The binder, an antibody Fv, covers a helical face of an HPt domain-containing protein from Rhodobacterales. Hydrophobic side chains share this surface with arginines, histidines, an aspartate and an asparagine.

Target: MTDYAEKVLQIRHRFLANLEQRLGGIEAEIRRVEQGAPGAAADLHLALHDLTGNAAMLGLDEMTAEARRGLAVLEGGRLEAEAGRAAALDDIRASVARLLELKK

Starting design: VH: EVQLVESGGGLVQPGGSLRLSCAASGFFVSDYGIHWVRQAPGKGLEWVASINLDYDITSYADSVKGRFTISADTSKNTAYLQMNSLRAEDTAVYYCARTSSPYFGLVIYLPYWGQGTLVTVSS VL: DIQMTQSPSSLSASVGDRVTITCRASQSIGDSLAWYQQKPGKAPKLLIYSARYLASGVPSRFSGSRSGTDFTLTISSLQPEDFATYYCQQAGFIGEPSTFGQGTKVEIK

The two are predicted to dock like this:
């Protein structure tokens, strides 16, 4: 049985190999929020929270910090009011773009 | 629309075998974690097994390890639970459930569940 | 394996009551805890993920919190549709077992 450190490195490799596709899912959730789809903001929050936690558990510190910035936009309540919602979503998109740039 | 439909439950004698199916629609099983969770009559929830094809990982509860095998067929978009050497304590409703994120899925939250299939192990 | 101990095992309450359910993990699990609601004859429904965040479509009267290894689900003003059994789940990491608490049945008084 591989030890824990070897298991984490294997998972990290698979995580990064498909990172662009994974982030495309977050872009799709952002579009659902723009379209007013029911529950879309909670789905986007869960996706960003999941990304942040996974990056942290895999030791991807720069990605964790960037994902946390995107998550903080949602936790600040900026999507709840119509005013400022578009700017909030653009901030989240900027975080996604920076995550793609961090891909090694 | 995300749906999970379990099938294959029924009455079986101790020592027998059954294969449960979890037919998925609205998503691809290759993109998510699929979990089996069971509930004995009048009892609580017990996690049984999981498969994640993206990370190529399966896992099992100690109570079923060596007797149950989880698998998936991507061409049929279906996960399976092969249950061998069944015991009376395996009597339960078996639910399949899907993880929250198609893309990240390392921490296990289960927002989608099927309606369950009853397995009864009795003489 | 990590054991999850829920308390109480059951409680009786009236509509409008504040209800608190506690779950204790046998070791540190950080915020990796979920809460589920289950009504008779139905599959569980995810209420809370990561100890405190509401799942999609869950009313704001539900909340979750953590203090060390103690986790709390609170319903601020119980509604008729909230009479159900509630389970906590140690969410786990992929490839490791996940465990549920034994459940708390909330009954009408």
């Amino acid at each position: 049985m591989t030890d824990y450190a070897e298991k984490v490195l294997q998972i990290r490799h698979r995580f990064l190999a498909n990172l662009e596709q994974r982030l495309g899912g977050i872009e799709a959730e952002i579009r659902r929020v723009e379209q007013g789809a029911p529950g879309a903001a909670a789905d986007l929050h869960l996706a960003l929270h999941d990304l942040t936690g996974n990056a942290a558990m895999l030791g991807l510190d720069e990605m964790t910090a960037e994902a946390r910035r995107g998550l903080a936009v949602l936790e600040g309540g900026r999507l709840e009011a119509e005013a400022g919602r578009a700017a909030a979503l653009d901030d989240i998109r900027a975080s996604v773009a920076r995550l793609l740039e961090l891909k090694k | 629309e995300v749906q999970l439909v379990e099938s294959g439950g029924g009455l079986v004698q101790p020592g027998g075998s059954l294969r449960l199916s979890c037919a998925a629609s609205g998503f691809f099983v290759s993109d998510y974690g699929i979990h089996w969770v069971r509930q004995a009559p009048g009892k609580g929830l017990e996690w049984v097994a999981s498969i994640n094809l993206d990370y190529d990982i399966t896992s099992y509860a100690d109570s079923v390890k060596g007797r149950f095998t989880i698998s998936a067929d991507t061409s049929k978009n279906t996960a399976y639970l092969q249950m061998n050497s069944l015991r009376a304590e395996d009597t339960a409703v078996y639910y399949c459930a899907r993880t929250s994120s198609p893309y990240f899925g390392l921490v296990i939250y289960l927002p989608y569940w099927g309606q369950g299939t009853l397995v009864t192990v009795s003489s | 394996d990590i054991q999850m101990t829920q308390s109480p095992s059951s409680l009786s309450a009236s509509v409008g009551d504040r209800v608190t359910i506690t779950c204790r993990a046998s070791q540190s699990i950080g915020d990796s805890l979920a809460w589920y609601q289950q009504k008779p004859g139905k599959a569980p429904k995810l209420l809370i993920y990561s100890a405190r965040y509401l799942a999609s479509g869950v009313p704001s009267r539900f909340s979750g919190s953590r203090s060390g290894t103690d986790f709390t689900l609170t319903i601020s003003s119980l509604q008729p549709e909230d009479f159900a059994t509630y389970y906590c789940q140690q969410a786990g990491f992929i490839g490791e077992p996940s465990t549920f608490g034994q459940g708390t049945k909330v009954e009408i008084k």

Binder residues carry H: or L: for the heavy or light chain, numbered sequentially along each; unprefixed residues are the target's. No affinity measurements support what follows, as structures and outcomes alike are predictions. Each mutant is made from and compared with the incumbent, the best design so far.

## Mutant 1

In CDR-H3, H:Phe104 packs against Phe15, Arg22, Ile26 and Leu51, while H:Tyr109 grazes Leu46. How would you describe the impact of H:F104L/H:Y109R on binding?

Prediction: Positive, most likely, and this becomes the incumbent. H:Leu104 lies against Arg22, Asp50, Leu51 and Asn54, its backbone hydrogen-bonding to Asn54. H:Arg109 meets His49 and forms a salt bridge with Asp50. Charge pairing and a better-seated loop may both help.

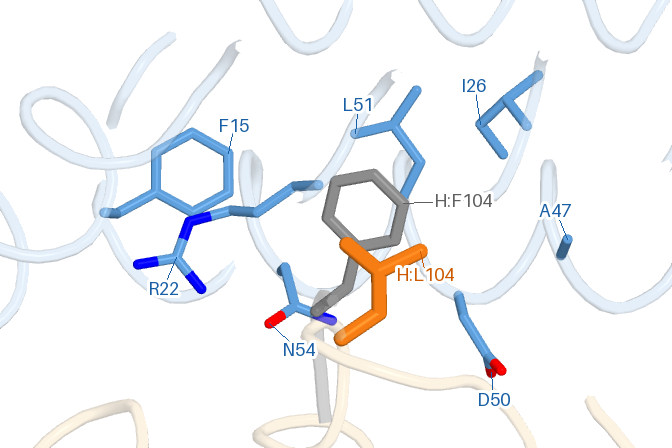
H:F104L near Phe15, Arg22, Leu51 and Asn54, with the old side chain gray, the new one orange and target residues blue. Only one of the repeated predictions is pictured each time, with dashes for its possible hydrogen bonds; the text goes by what most predictions agree on, which may be fewer bonds.

## Mutant 2

H:Arg109 pairs with Asp50, and L:Ile94 in CDR-L3 touches Lys7, Val8, Ile11, Met57 and Leu58. With H:R109Y/L:I94L, would the binder hold the target more firmly?

Prediction: No, less firmly. H:Tyr109 only skims Leu46 and Asp50, and L:Leu94 hardly reaches Ile11. Losing either the salt bridge or the hydrophobic packing could account for the drop.

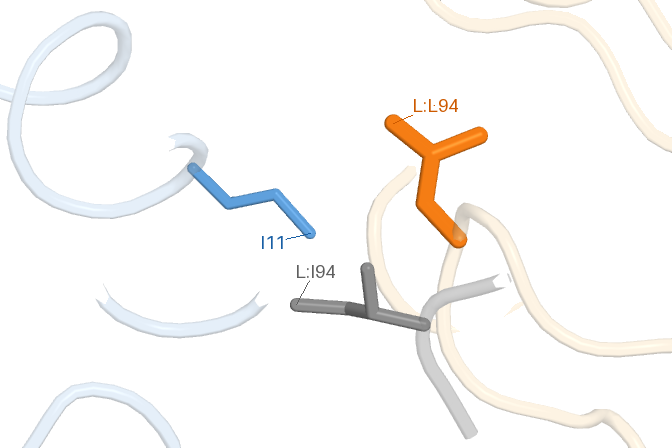
L:I94L beside Ile11, with the old binder laid onto the new pose.

## Mutant 3

H:Leu104 sits among Arg22, Asp50, Leu51 and Asn54, and L:Ile94 covers the patch around Ile11 and Met57. What's the effect of H:L104Y/L:I94Y on binding, in brief?

Prediction: Strongly negative. The complex cannot be modelled reliably, so new contacts are unknown. Bulky, hydroxyl-bearing rings may fit poorly where aliphatic side chains sit.

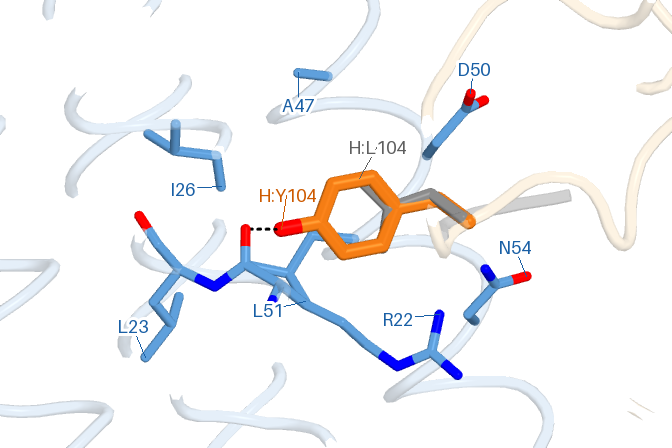
H:L104Y among Arg22, Ile26, Asp50, Leu51 and Asn54.

## Mutant 4

H:Tyr103 rests on Gln21 and Arg22, with a backbone hydrogen bond to Arg22, and H:Leu104 reaches Leu51. What impact would you expect from H:Y103N/H:L104Y?

Prediction: Very negative, most likely, again with no trustworthy pose. Tyrosine at H:104 is the common suspect, though removing the neighboring ring may also hurt.

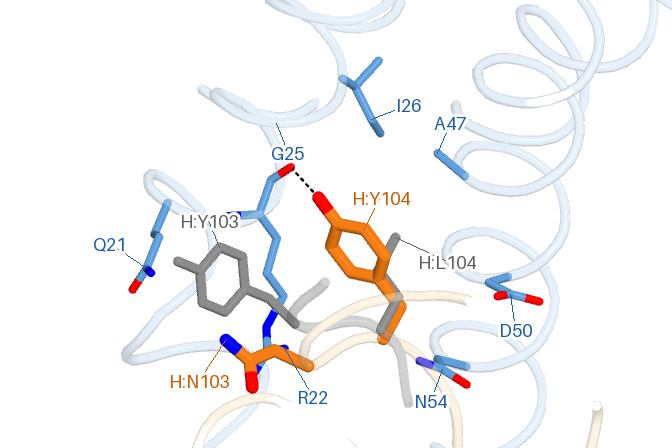
H:Y103N/H:L104Y near Gln21, Arg22, Asp50 and Asn54.

## Mutant 5

H:Asp56 in CDR-H2 touches Arg14, H:Leu104 packs against Leu51 and its neighbors, and L:Gly92 brushes Met57. Would H:D56N/H:L104S/L:G92F tighten the binder's hold?

Prediction: No, it would loosen it greatly. H:Asn56 makes no lasting contact, H:Ser104 hydrogen-bonds to Asp50, and L:Phe92 rests on Met57. These gains probably cannot replace the leucine's packing, although the lost charge near Arg14 could matter too.

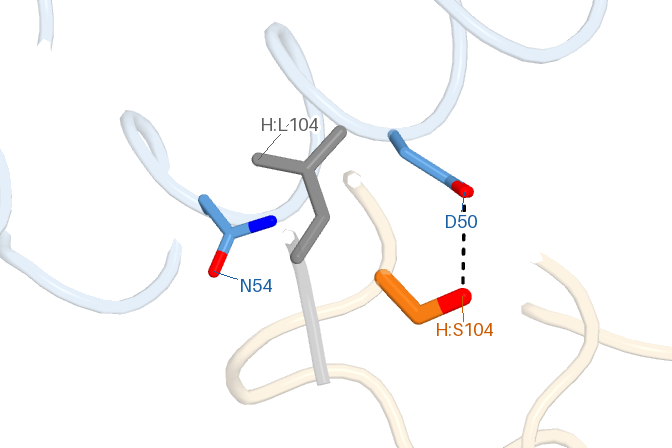
H:L104S beside Asp50 and Asn54, with the old binder laid onto the new pose.

## Mutant 6

H:Tyr55 contacts Ile11, Phe15 and Arg22 and hydrogen-bonds to Arg22 and Asn54. L:Tyr53 in CDR-L2 lies against His45, His49 and Glu75, hydrogen-bonding to the glutamate. What does H:Y55S/L:Y53A do to binding?

Prediction: It weakens it sharply, and no dependable pose emerges. Small side chains presumably cannot cover the surfaces these rings do.

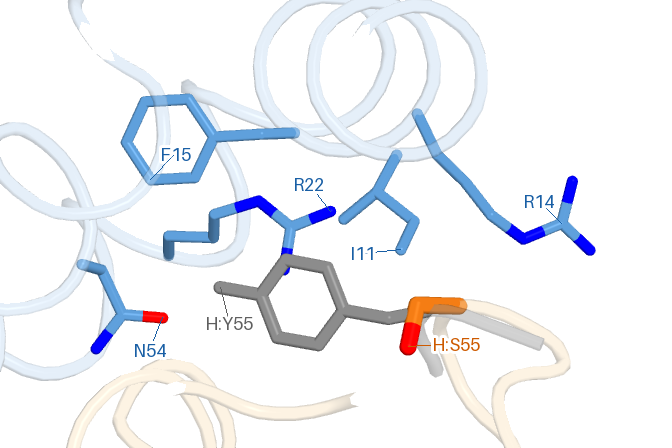
H:Y55S near Ile11, Phe15 and Arg22, with the mutant laid onto the earlier design's pose.

## Mutant 7

H:Leu53 grazes Arg14, H:Leu104 sits by Leu51, and H:Leu106 packs against Ile11, Asn54 and Leu58. How would you rate the impact of H:L53I/H:L104F/H:L106V?

Prediction: Negative, most likely. H:Phe104 regains Phe15 and Ile26, but H:Val106 misses Ile11 and H:Ile53 has no stable contact. H:Ser100 and H:Ser101 also lose contacts with Asp50, suggesting that broader packing at H:104 does not make up for losses along the loop.

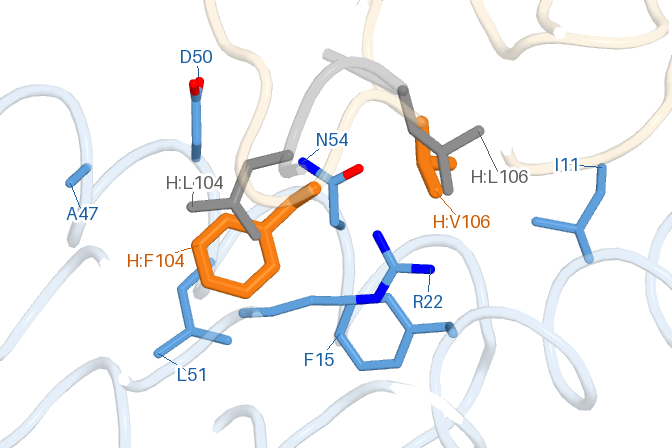
H:L104F/H:L106V among Ile11, Phe15, Asp50 and Asn54.

## Mutant 8

H:Tyr55 hydrogen-bonds to Arg22 and Asn54, while H:Val107 touches Asp50, Gly53 and Asn54. Given H:Y55F/H:V107I, would the binder grip more firmly?

Prediction: Yes, more firmly, making this the incumbent. H:Phe55 still packs against Ile11, Phe15 and Arg22 without the hydrogen bonds, and H:Ile107 touches only Gly53. The contacts do not explain the gain; perhaps a partly buried hydroxyl costs more than its bonds repay.

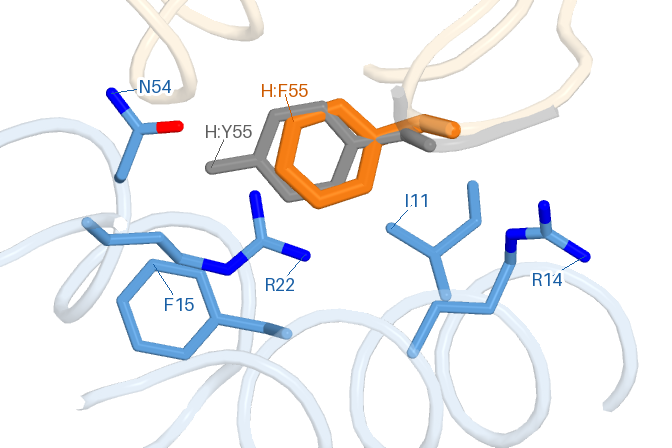
H:Y55F beside Ile11, Phe15, Arg22 and Asn54.

## Mutant 9

H:Ser100 touches Leu46 and hydrogen-bonds to Asp50, and H:Leu104 lies against Asp50, Leu51 and Asn54. What's the effect of H:S100A/H:L104I, in short?

Prediction: Strongly negative. H:Ile104 adds Ile26 and H:Ala100 keeps Leu46, but alanine has no hydroxyl for Asp50, and H:Ser101 loses its backbone bond to that aspartate. A weakened polar anchor is a plausible cause.

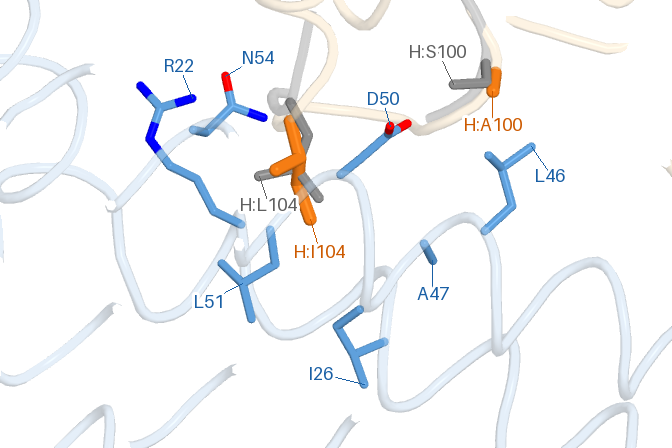
H:S100A/H:L104I near Ile26, Leu46, Asp50 and Leu51.

## Mutant 10

H:Ile57 rests on Ile11, whereas L:Glu96 has no consistent target contact. How would you describe the impact of H:I57V/L:E96F?

Prediction: Negative, most likely. H:Val57 retains Ile11 and L:Phe96 reaches Tyr4 and Lys7. However, backbone hydrogen bonds from the heavy chain to Arg14, Asp50 and Asn54 disappear, so the new packing may come with a shifted fit.

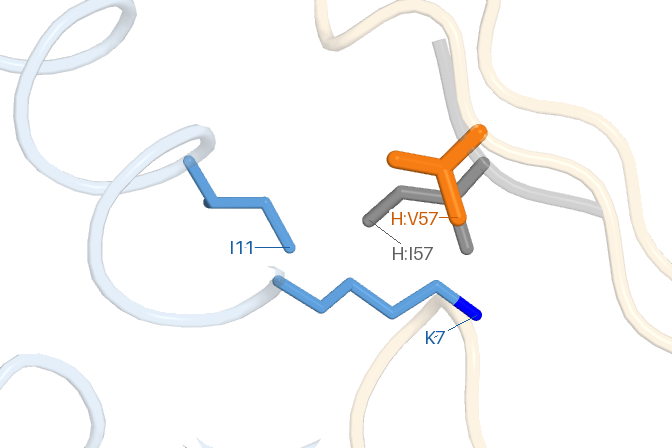
H:I57V beside Lys7 and Ile11.

## Mutant 11

H:Leu104 meets Asp50, Leu51 and Asn54, and L:Tyr53 contacts His45, His49 and Glu75. With H:L104I/L:Y53F, would the hold be firmer?

Prediction: No, far less firm. Both new side chains keep the old packing partners, but L:Phe53 cannot hydrogen-bond to Glu75, and H:Ser101 lets go of Asp50. That serine suffers in both H:Ile104 mutants, hinting that branching next to the backbone disturbs the loop.

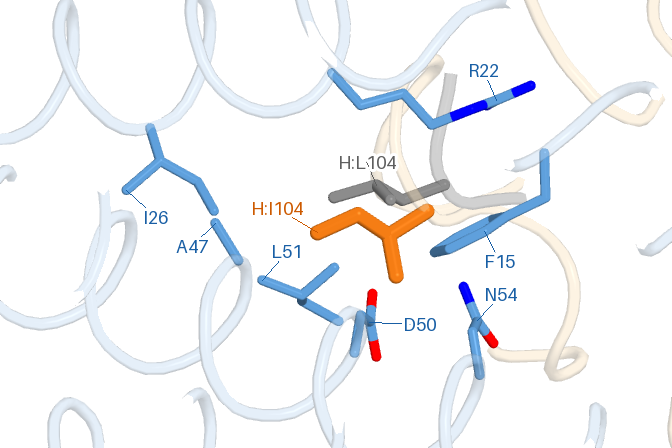
H:L104I among Ile26, Asp50, Leu51 and Asn54.

## Mutant 12

H:Thr99 makes no steady contact, L:Arg52 forms a salt bridge with Glu75, and L:Gly95 just reaches Lys7. What's the effect of H:T99G/L:R52K/L:G95L?

Prediction: Positive. This mutant takes over as incumbent. H:Gly99 and L:Lys52 have no lasting target contact, but L:Leu95 packs against Tyr4 and Ile11. L:Phe93 gains Val8 and Met57 as L:Ile94 gives up Ile11 and Met57. Better hydrophobic coverage by CDR-L3 may outweigh the lost salt bridge, though no swap is tested alone.

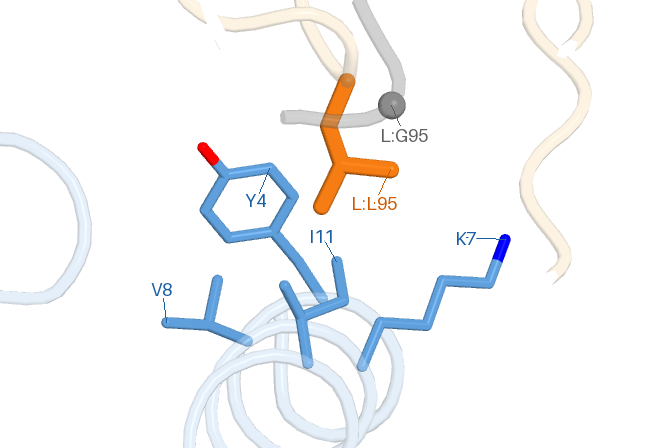
L:G95L near Tyr4, Lys7, Val8 and Ile11.

## Mutant 13

H:Ser101 hydrogen-bonds to Asp50 through backbone and side chain, and L:Phe93 covers Val8, Met57 and Leu58. What impact would H:S101K/L:F93Y have on binding?

Prediction: Very negative, most likely. H:Lys101 pairs with Glu29 instead of Asp50, H:Leu104 loses Asn54, and L:Tyr93 keeps only Met57. The long lysine may displace CDR-H3, and the added hydroxyl may suit the nonpolar patch poorly.

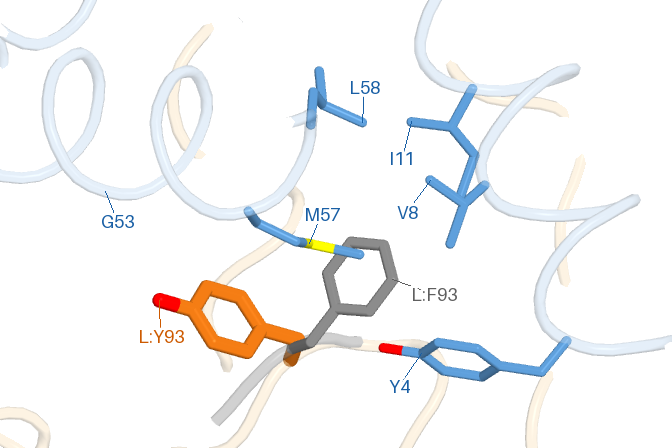
L:F93Y near Val8, Met57 and Leu58.

## Mutant 14

H:Phe55 packs against Ile11, Arg14, Phe15 and Arg22, H:Leu104 against Asp50, Leu51 and Asn54, and L:Leu95 against Tyr4 and Ile11. Would H:F55Y/H:L104F/L:L95G make the binder hold more firmly?

Prediction: No, much less firmly. H:Tyr55 hydrogen-bonds to Arg22 and H:Phe104 reaches Phe15, Arg22 and Ile26. Yet L:Gly95 only brushes Lys7, and H:Ser101 loosens from Asp50. Those losses probably outweigh the added contacts.

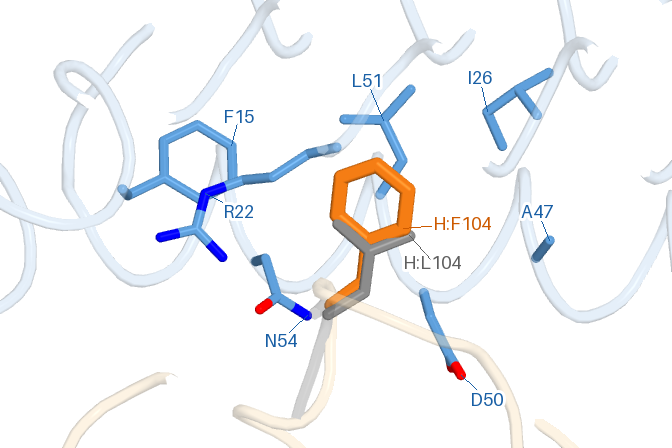
H:L104F among Phe15, Arg22, Ile26 and Asp50.

## Mutant 15

H:Asp54 has a salt bridge with Arg22 and a backbone hydrogen bond to Arg14, beside the H:Phe55 ring on Ile11 and Phe15. How does H:D54Y/H:F55Q affect binding, in brief?

Prediction: Very negatively. H:Tyr54 merely skims Asn18 and Arg22, and H:Gln55 offers just a backbone bond to Arg14. CDR-H2 loses charge pairing and aromatic packing together, and either could be responsible.

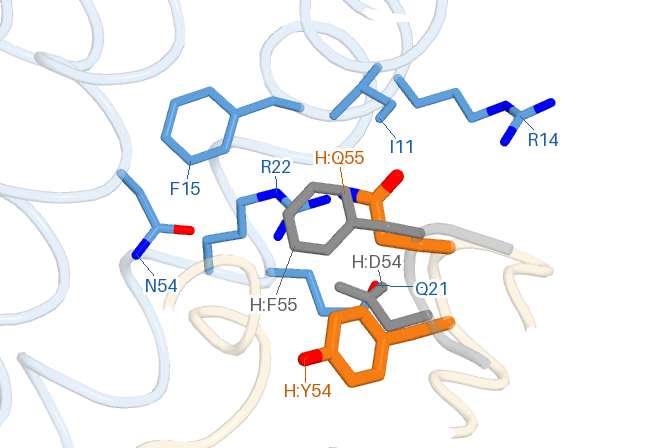
H:D54Y/H:F55Q near Ile11, Arg14, Phe15 and Arg22.

## Mutant 16

H:Phe55 lies among Ile11, Arg14, Phe15 and Arg22, and H:Ile107 covers Gly53 and Met57. How would you describe the impact of H:F55Y/H:I107G?

Prediction: Strongly negative, most likely. H:Tyr55 keeps the packing and hydrogen-bonds to Arg22, but H:Gly107 makes no stable contact, and CDR-H3 loses contacts with Asp50 and Asn54. Glycine may leave a gap and slacken the loop, though the tyrosine could share the blame.

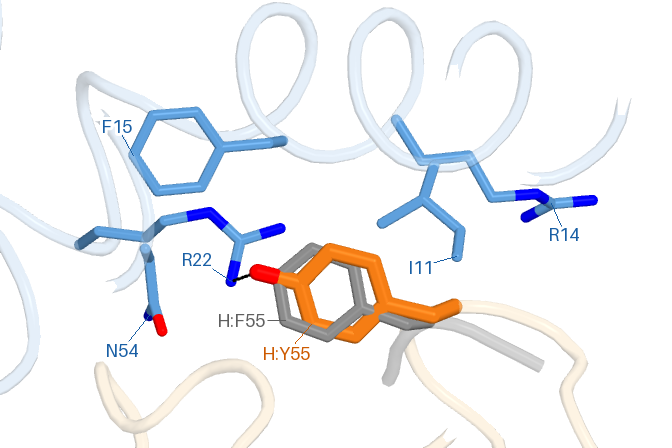
H:F55Y beside Ile11, Arg14, Phe15 and Arg22.

## What the predictions favor

Mutant 12 is the best overall, carrying H:Y55F/H:T99G/H:F104L/H:V107I/H:Y109R/L:R52K/L:G95L. It is predicted to bind far better than the starting design, with a confidently modelled interface.

Final design: VH: EVQLVESGGGLVQPGGSLRLSCAASGFFVSDYGIHWVRQAPGKGLEWVASINLDFDITSYADSVKGRFTISADTSKNTAYLQMNSLRAEDTAVYYCARGSSPYLGLIIRLPYWGQGTLVTVSS VL: DIQMTQSPSSLSASVGDRVTITCRASQSIGDSLAWYQQKPGKAPKLLIYSAKYLASGVPSRFSGSRSGTDFTLTISSLQPEDFATYYCQQAGFILEPSTFGQGTKVEIK

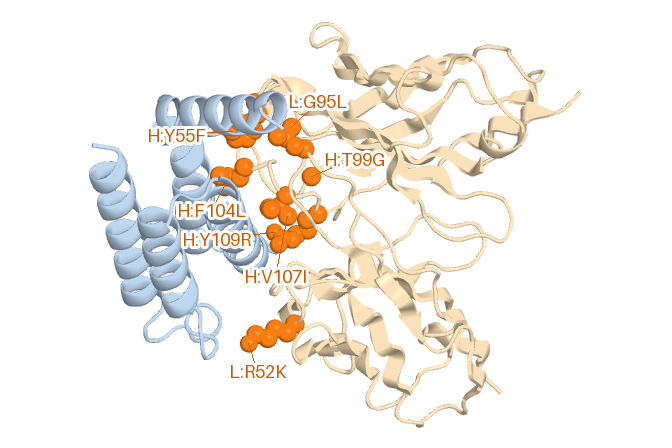
The whole final complex, with the target pale blue, the binder pale orange and side chains that differ from the start as orange spheres.

Every mutant combines swaps, so preferences at single positions are inferences. The predictions favor a CDR-H3 anchored on Asp50 by small hydroxyl side chains at H:100 and H:101 and arginine at H:109. Leucines at H:104 and H:106 pack around Asn54 and bond to it through their backbones, flanked by H:Tyr103 on Gln21 and Arg22 and H:Ile107 on Gly53 and Met57.

In CDR-H2, they favor aspartate at H:54 for Arg22 and phenylalanine at H:55 for Ile11 and Phe15. The light chain supplies tyrosines at L:49 and L:53 near His49, and nonpolar L:Phe93 and L:Leu95 for the patch of Tyr4, Val8, Ile11, Met57 and Leu58.

They disfavor tyrosine, serine, isoleucine or phenylalanine in place of H:Leu104, small or non-aromatic polar residues at H:55, glycine at H:107, and swaps that gain contacts elsewhere while loosening the hold on Asp50.